Nanobody mutations at a loop and helix site on a nucleoside deaminase

A tryptophan in a loop is the most distinctive residue of this site, which lies on a nucleoside deaminase from Actinomycetota. The binder is a nanobody (VHH), numbered sequentially along its chain. The structures and the direction of every change in binding come from computation, and no experiment has checked them.

Target sequence: MLDELEPPMRRALELAWEAYRAGSFPVGSVITDPRGDIVVEGRNRAGEGEAPPGRMRNSAIAHAEVDALSQLPMGEYSQHTLYTSLEPCLLCRSAMVMTHIGTVHFLAADSLCEGLDRLPEINGHASRRHPTMAGPGHGVVAEFAGTLPMAVLLLFNRDGTTAAHYAQHAPSRVAAARRILDEDLWPPRRLSLEAAIDHLSPVLSG

Starting nanobody: EVQLVESGGGLVQAGGSLRLSCVASGITSSSISMAWYRQPPGNERDWVATIAMGLTRYADSVKGRFTVSRDNAKNTLYLQMNSLEPEDTATYYCWDMPREIWGQGTLVTVSS

Predicted complex (target, then binder):
Amino acid sequence: MLDELEPPMRRALELAWEAYRAGSFPVGSVITDPRGDIVVEGRNRAGEGEAPPGRMRNSAIAHAEVDALSQLPMGEYSQHTLYTSLEPCLLCRSAMVMTHIGTVHFLAADSLCEGLDRLPEINGHASRRHPTMAGPGHGVVAEFAGTLPMAVLLLFNRDGTTAAHYAQHAPSRVAAARRILDEDLWPPRRLSLEAAIDHLSPVLSG
Amino acid sequence: EVQLVESGGGLVQAGGSLRLSCVASGITSSSISMAWYRQPPGNERDWVATIAMGLTRYADSVKGRFTVSRDNAKNTLYLQMNSLEPEDTATYYCWDMPREIWGQGTLVTVSS
């Protein structure tokens, strides 16, 4: 299952799992150069009080994609590729426009991102600089990548507009996310990424 | 070097209460995602409660009786334990999630 992912996307998902184990929101990202070599790694640190120098932490905007993109010095990145485990939000797409990253692959769709593909239609700067988007992936691994962060989000917004949105737009994933919550979501069981996917596979396959 | 030290354990009668503390020491004080575990005599270490990103979660066996909280200014994690039962007898450990370090443990004994 994990061996079906391209190596950069597998690494992004490993970083998402690391974020989850650290008590942060489970999203991870990497950036590859034109040869396909990983040159930076990033992950969410919203639940952490420390981070490497110059990196965001303990903040709602401590997103994986920005963590990765902010490590790029001033330069040209139209031939670089960002891989991320979850569909990028508005914040992260704005950072992609600012860096002119050429291509973004995302593994799991997120219905909260509805309409964001239309940014190039409504803003000229975005039209000129928005990356080519590729995603979502498919199968149990992609469903894991999307269901785990949804479960965390539902803890924040149990009865609010986020929960209502997901119930309308992704009801089967909501059902899986709620079962993950019942399975003792935090702290992590100290499982490897592969073992965690295997453990949750029955819930994700349904 | 960051170290975690639990305190507040002791002997208590069933139905009683205890408050455990876990103090993090070192030059880096912001351990905001943390958990409590417990190890009953002769058993494996079991998850009790977690606080992460301002959210709390509890094992089913302690819901409604235990409360985890955090004082960021003191860099201290708390576990308020009410309505204690003999089955709550265990060594209680705090866990720093990002650093993946355990405290030394504090023994709680609940007598019938």
């Amino acid at each position: 299952m994990l061996d079906e992912l391209e190596p950069p996307m597998r690494r992004a998902l490993e970083l998402a799992w690391e974020a989850y184990r650290a008590g942060s929101f489970p999203v991870g990202s990497v950036i590859t150069d034109p040869r396909g070599d990983i040159v930076v790694e990033g992950r969410n640190r919203a639940g952490e009080g420390e981070a490497p120098p110059g990196r965001m932490r303990n903040s709602a905007i401590a997103h994986a994609e920005v963590d990765a993109l902010s490590q790029l010095p001033m330069g040209e990145y139209s031939q670089h590729t960002l891989y991320t485990s979850l569909e990028p939000c508005l914040l992260c797409r704005s950072a992609m426009v600012m860096t002119h990253i050429g291509t973004v692959h995302f593994l799991a769709a997120d219905s909260l991102c509805e309409g964001l593909d239309r940014l190039p239609e409504i803003n000229g700067h975005a039209s000129r600089r928005h990356p080519t988007m590729a995603g979502p992936g498919h199968g149990v691994v992609a469903e894991f990548a999307g269901t785990l962060p949804m479960a965390v989000l539902l803890l924040f917004n149990r009865d609010g507009t986020t929960a209502a949105h997901y119930a309308q737009h992704a009801p089967s994933r909501v059902a899986a996310a709620r079962r993950i919550l019942d399975e003792d979501l935090w702290p992590p069981r100290r499982l490897s990424l592969e073992a965690a996917i295997d453990h949750l596979s029955p819930v994700l396959s349904g | 070097e960051v170290q975690l030290v639990e305190s507040g354990g002791g002997l208590v009668q069933a139905g009683g209460s205890l408050r455990l503390s876990c103090v993090a020491s070192g030059i880096t004080s912001s351990s905001i995602s943390m958990a409590w575990y417990r190890q009953p005599p002769g058993n494996e270490r079991d998850w009790v409660a977690t606080i992460a990103m301002g959210l709390t979660r509890y094992a089913d066996s302690v819901k409604g009786r235990f409360t985890v909280s955090r004082d960021n200014a003191k860099n201290t994690l708390y576990l308020q334990m009410n309505s204690l039962e003999p089955e709550d007898t265990a060594t209680y450990y705090c866990w720093d999630m990002p650093r993946e370090i355990w405290g030394q443990g504090t023994l709680v004994t609940v007598s019938s």

At the start, the binder's CDR1 lies against target Gly23, Gly47, Glu48 and Asn58. CDR2 covers a hydrophobic patch including target Leu155, Phe156 and Trp186, while CDR3 forms salt bridges with target Arg21 and Glu50. Each trial makes one binder mutation in the best design so far and is compared with that design.

The first trial, p.Ala52Phe in CDR2, gives a large predicted loss. Alanine packs against target Gly23 and Trp186, whereas the phenyl ring meets Tyr20, Gly23, Ser24 and Val152 and leaves Trp186. The ring probably needs more room than this spot offers.

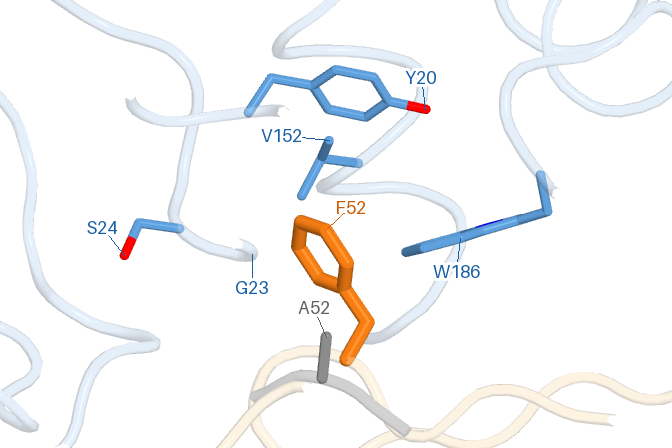
p.Ala52Phe near target Gly23, Val152 and Trp186, with the old side chain gray, the new one orange and target residues blue. In every panel, a dashed line is a polar contact in that particular model; only those that persist from model to model count as bonds in the text.

With p.Leu55Gly, also in CDR2, the nanobody is expected to be a much weaker binder. Leucine rests on target Leu155, Phe156 and Trp186, while glycine only grazes Phe156. Removing the side chain likely leaves this hydrophobic surface poorly covered.

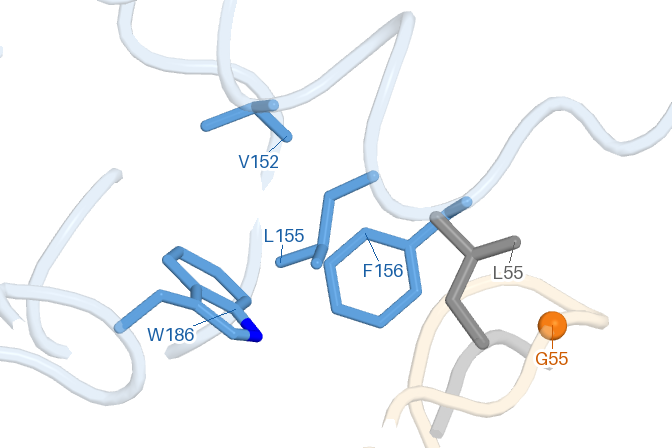
p.Leu55Gly beside target Leu155, Phe156 and Trp186.

In CDR3, p.Arg99Leu is predicted to diminish binding. Arginine forms a salt bridge with target Glu50, and leucine finds no lasting contact with the target. An uncharged side chain cannot pair with the carboxylate, which plausibly accounts for the loss.

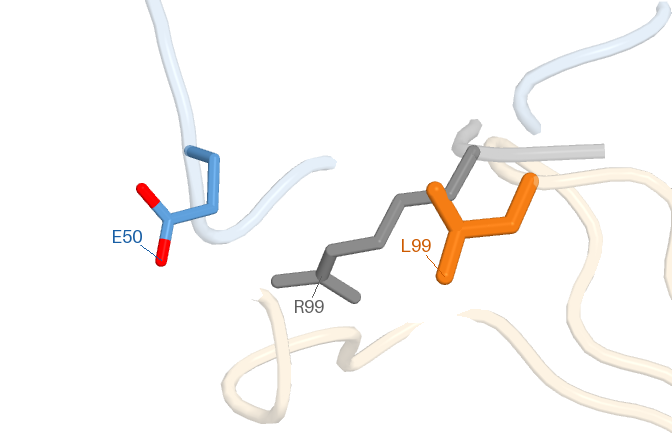
p.Arg99Leu and target Glu50.

The CDR1 mutation p.Ile32Val makes a poorer predicted binder. Isoleucine lies against target Gly47, Glu48 and Asn58; valine, one carbon shorter, keeps Gly47 and Glu48 but lets go of Asn58. Elsewhere, binder Ser33 gains a backbone hydrogen bond with target Gly47 and binder Met97 reaches target Pro188, while binder Thr50 stops packing on target Trp186. Reduced reach along this loop may be the cost.

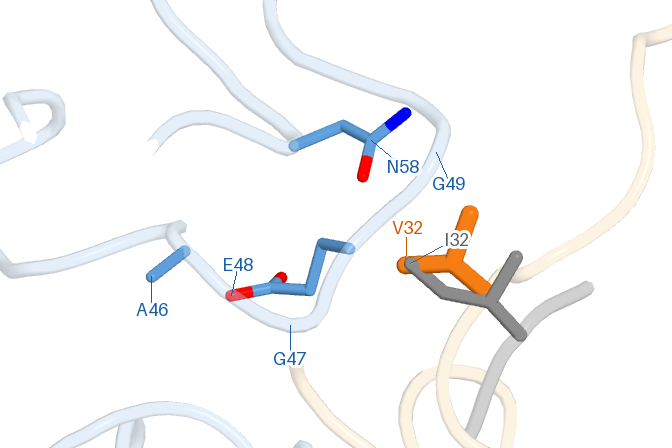
p.Ile32Val beside target Gly47, Glu48 and Asn58.

Next, p.Arg57Ser in CDR2 brings a predicted gain. Arginine packs on target Leu155 and Leu181 and hydrogen-bonds to the Leu181 backbone. Serine instead bonds to the backbone of Leu155 and packs on Leu155 and Phe156, suggesting that a short polar residue lets CDR2 settle against this helix.

The surrounding interface shifts too. New hydrogen bonds join binder Tyr37 to the backbone of target Pro187, and the backbone of binder Glu100 to target Arg190, while binder Trp47 meets target Leu155. Binder Thr50 gives up packing on target Trp186, and binder Met53 leaves target Gly47 and Phe156. The gain may owe something to this rearrangement. Ser57 is carried forward in the best design so far.

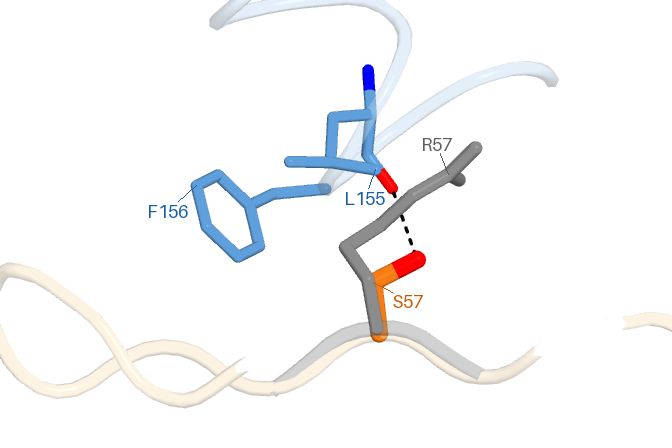
p.Arg57Ser at target Leu155 and Phe156, with the old binder laid onto the new pose.

On this background, p.Leu55Ile is predicted to diminish binding sharply. Leucine now packs only on target Phe156; isoleucine keeps that contact and adds Arg158. However, binder Ser57 loses its bond to target Leu155, and binder Glu100 loses both its salt bridge and its hydrogen bond with target Arg190. New packing by binder Tyr37 and Met53 apparently does not compensate. Branching at the beta carbon, next to the backbone, may unsettle the fit of CDR2.

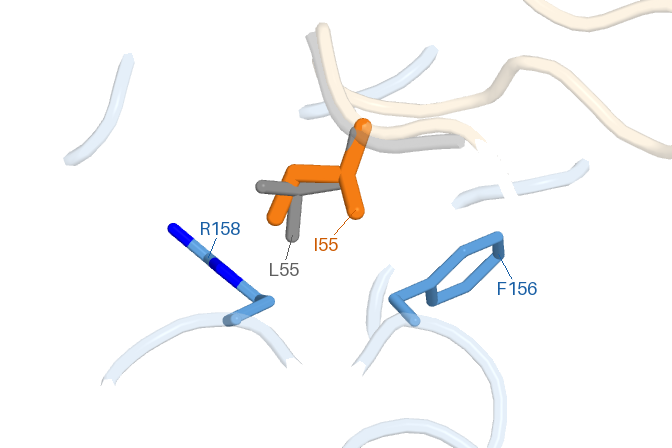
p.Leu55Ile beside target Phe156 and Arg158.

Tried again with Ser57 present, p.Ala52Phe yields a far poorer predicted binder. Alanine here just brushes target Gly23 and Phe156, while phenylalanine contacts both, along with Ser24, Val152, Leu155 and Trp186. Among other shifts, binder Trp47 leaves target Leu155, binder Ser57 leaves target Phe156, and binder Glu100 loses its hydrogen bond to target Arg190. The ring seems to win its contacts by displacing the rest of the interface.

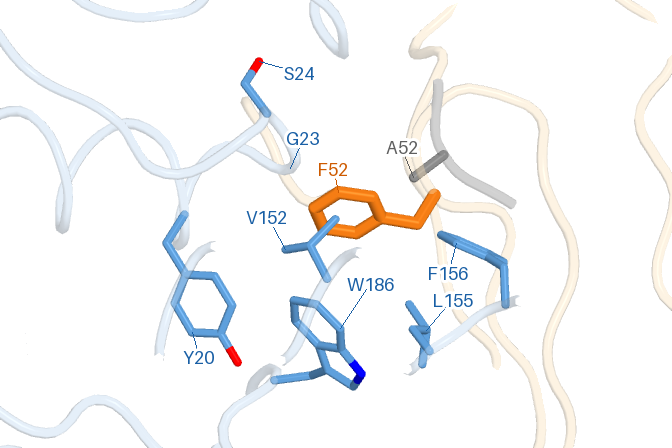
p.Ala52Phe in the Ser57 design, among target Gly23, Val152, Leu155, Phe156 and Trp186.

Predicted binding is essentially unchanged by p.Leu55Met. Methionine packs on target Phe156 as leucine does, although binder Met97 loses touch with target Trp186. Taken with glycine and isoleucine, this suggests that the position suits a sizeable hydrophobic side chain without a beta branch. Leu55 stays.

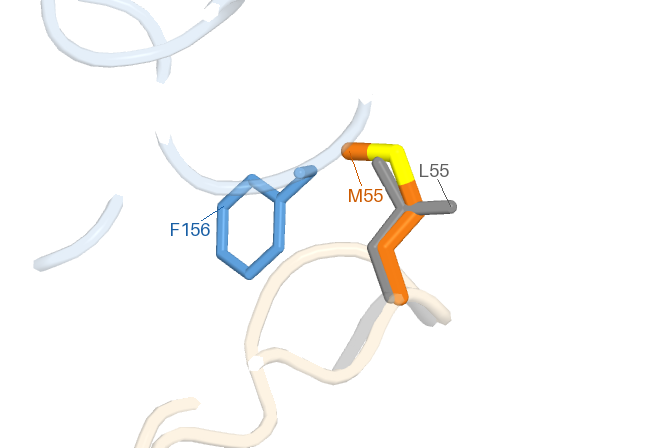
p.Leu55Met against target Phe156.

In CDR1, p.Ser33Glu produces a large predicted loss. Serine packs on target Gly23 and hydrogen-bonds to the backbones of Gly23 and Gly47. The glutamate variant cannot be placed on the target reliably, so its contacts are unknown. A long, charged side chain is probably hard to fit so close to the target's backbone.

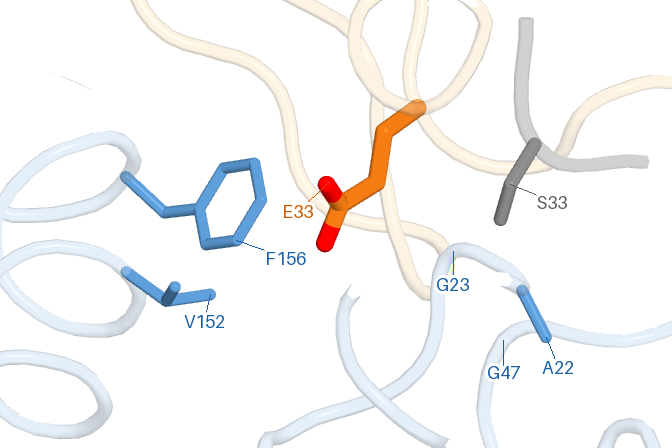
p.Ser33Glu near target Ala22, Gly23 and Gly47.

The variant with p.Ser33Thr is expected to be a much weaker binder. Threonine retains serine's hydrogen bonds to target Gly23 and Gly47 and its packing on Gly23, while binder Met53 trades target Ser24 for Gly47. These contacts do not explain so large a drop, though the added methyl group may crowd a tight space.

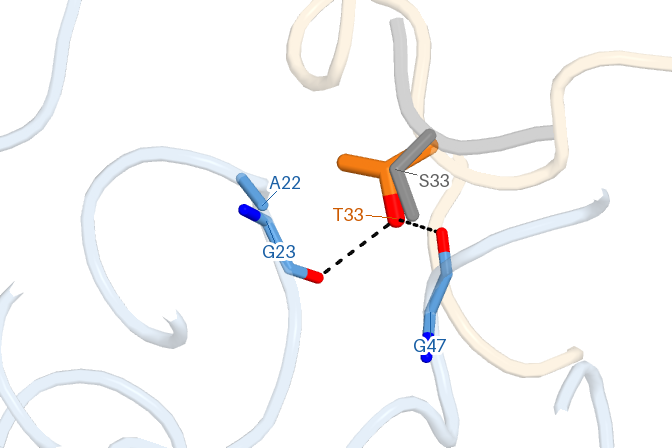
p.Ser33Thr beside target Ala22, Gly23 and Gly47.

At the same position, p.Ser33Leu is predicted to diminish binding greatly. Leucine lacks a hydroxyl to offer target Gly23 and Gly47, and the modelled complex is too uncertain to read contacts from. Glutamate, threonine and leucine are all larger than serine, so limited room is the simplest shared explanation.

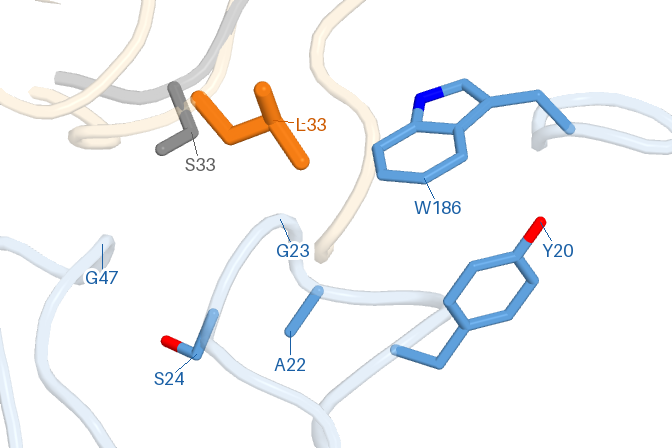
p.Ser33Leu near target Gly23 and Gly47, with the variant laid onto the earlier design's pose.

In CDR3, p.Glu100Tyr is inferior by the score. Glutamate forms salt bridges with target Arg21 and Arg190, and its backbone also bonds to Arg190. Tyrosine hydrogen-bonds to Arg21 and to the backbones of Pro188, Arg189 and Arg190, and packs on Arg21, Pro188 and Arg190. Binder Met97 also gains target Pro187. Between these arginines, a negative charge appears to be worth more than broader neutral contact.

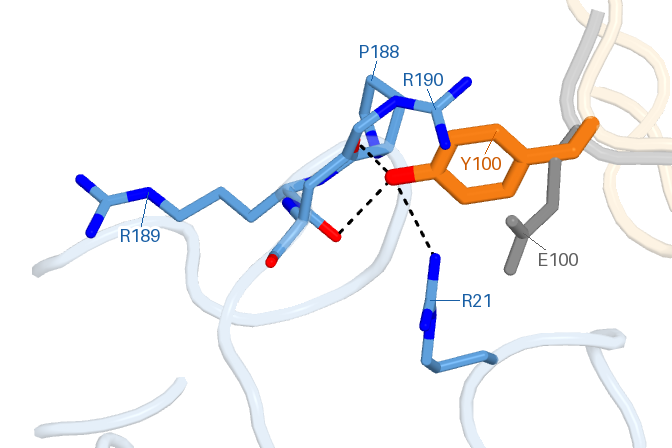
p.Glu100Tyr among target Arg21, Pro188, Arg189 and Arg190.

Back in CDR1, p.Ile32Leu gives neither a predicted gain nor a loss. Isoleucine now packs on target Gly47, Glu48, Gly49 and Asn58. Leucine keeps all but Gly47, which binder Met53 picks up. Unlike valine, it still reaches Gly49 and Asn58, perhaps explaining why it is tolerated. The best design so far retains Ile32.

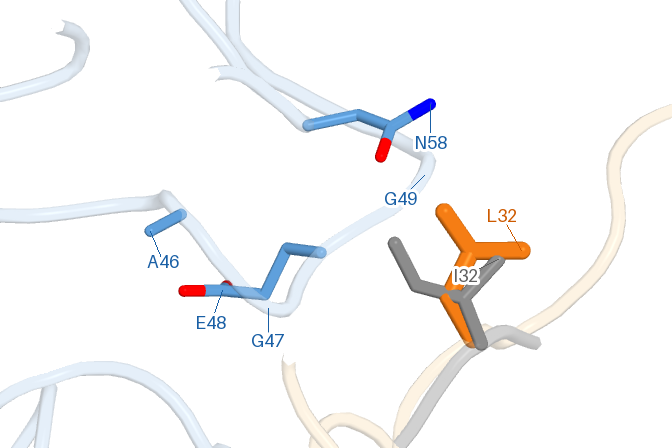
p.Ile32Leu along target Gly47, Glu48, Gly49 and Asn58.

The mutation p.Ile32Asn is predicted to boost binding. Asparagine gives up isoleucine's packing and hydrogen-bonds to the backbone of target Gly49, while neighbouring binder Ser31 gains a hydrogen bond to target Asn58. Glycines leave their backbone accessible, so this polar loop may be better served by hydrogen bonds than by hydrophobic cover. Asn32 joins Ser57 in the best design so far.

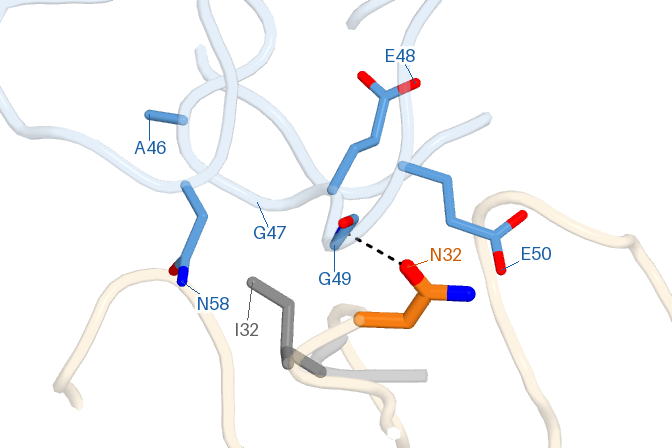
p.Ile32Asn beside target Gly47, Glu48, Gly49 and Asn58.

In CDR2, p.Met53Ile leads to a predicted loss. Methionine packs on target Ser24, Phe25 and Ala46. Isoleucine keeps Ala46 and meets Phe156 but leaves Ser24 and Phe25. The longer, flexible methionine probably reaches a surface that the branched side chain cannot, and it is retained.

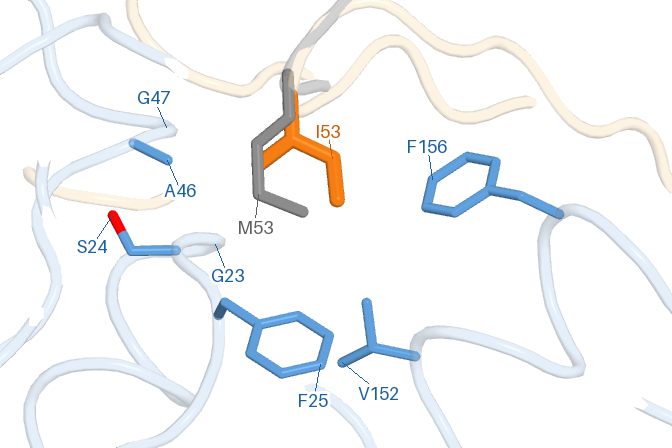
p.Met53Ile among target Ser24, Phe25, Ala46 and Phe156.

The best design overall carries p.Ile32Asn and p.Arg57Ser. It is expected to be a much stronger binder than the starting nanobody, and its interface is modelled with confidence.

Final nanobody: EVQLVESGGGLVQAGGSLRLSCVASGITSSSNSMAWYRQPPGNERDWVATIAMGLTSYADSVKGRFTVSRDNAKNTLYLQMNSLEPEDTATYYCWDMPREIWGQGTLVTVSS

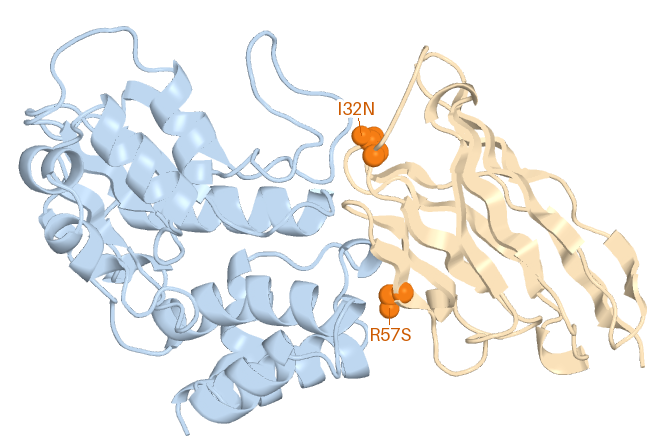
The whole final complex, with the target pale blue, the binder pale orange and side chains that differ from the start as orange spheres.

For this target, the predictions favor short polar side chains where the binder meets accessible backbone: Ser33 at target Gly23 and Gly47, Asn32 at target Gly49, and Ser57 at target Leu155. They favor a small residue at binder position 52, methionine at 53 to reach target Ser24 and Phe25, and leucine or methionine at 55 against target Phe156. In CDR3 they favor complementary charges, with Arg99 facing target Glu50 and Glu100 between target Arg21 and Arg190. Binder Tyr37, Trp95 and Trp102 also pack on target Pro188 in the final model, though none is varied here.

The changes to avoid, by the same predictions, are enlarging binder Ser33, placing phenylalanine at 52, using valine at 32 or isoleucine at 53 or 55, stripping the side chain from 55, and removing either CDR3 charge. Extra contacts alone are a poor guide, since they can come at the expense of a close fit or a salt bridge.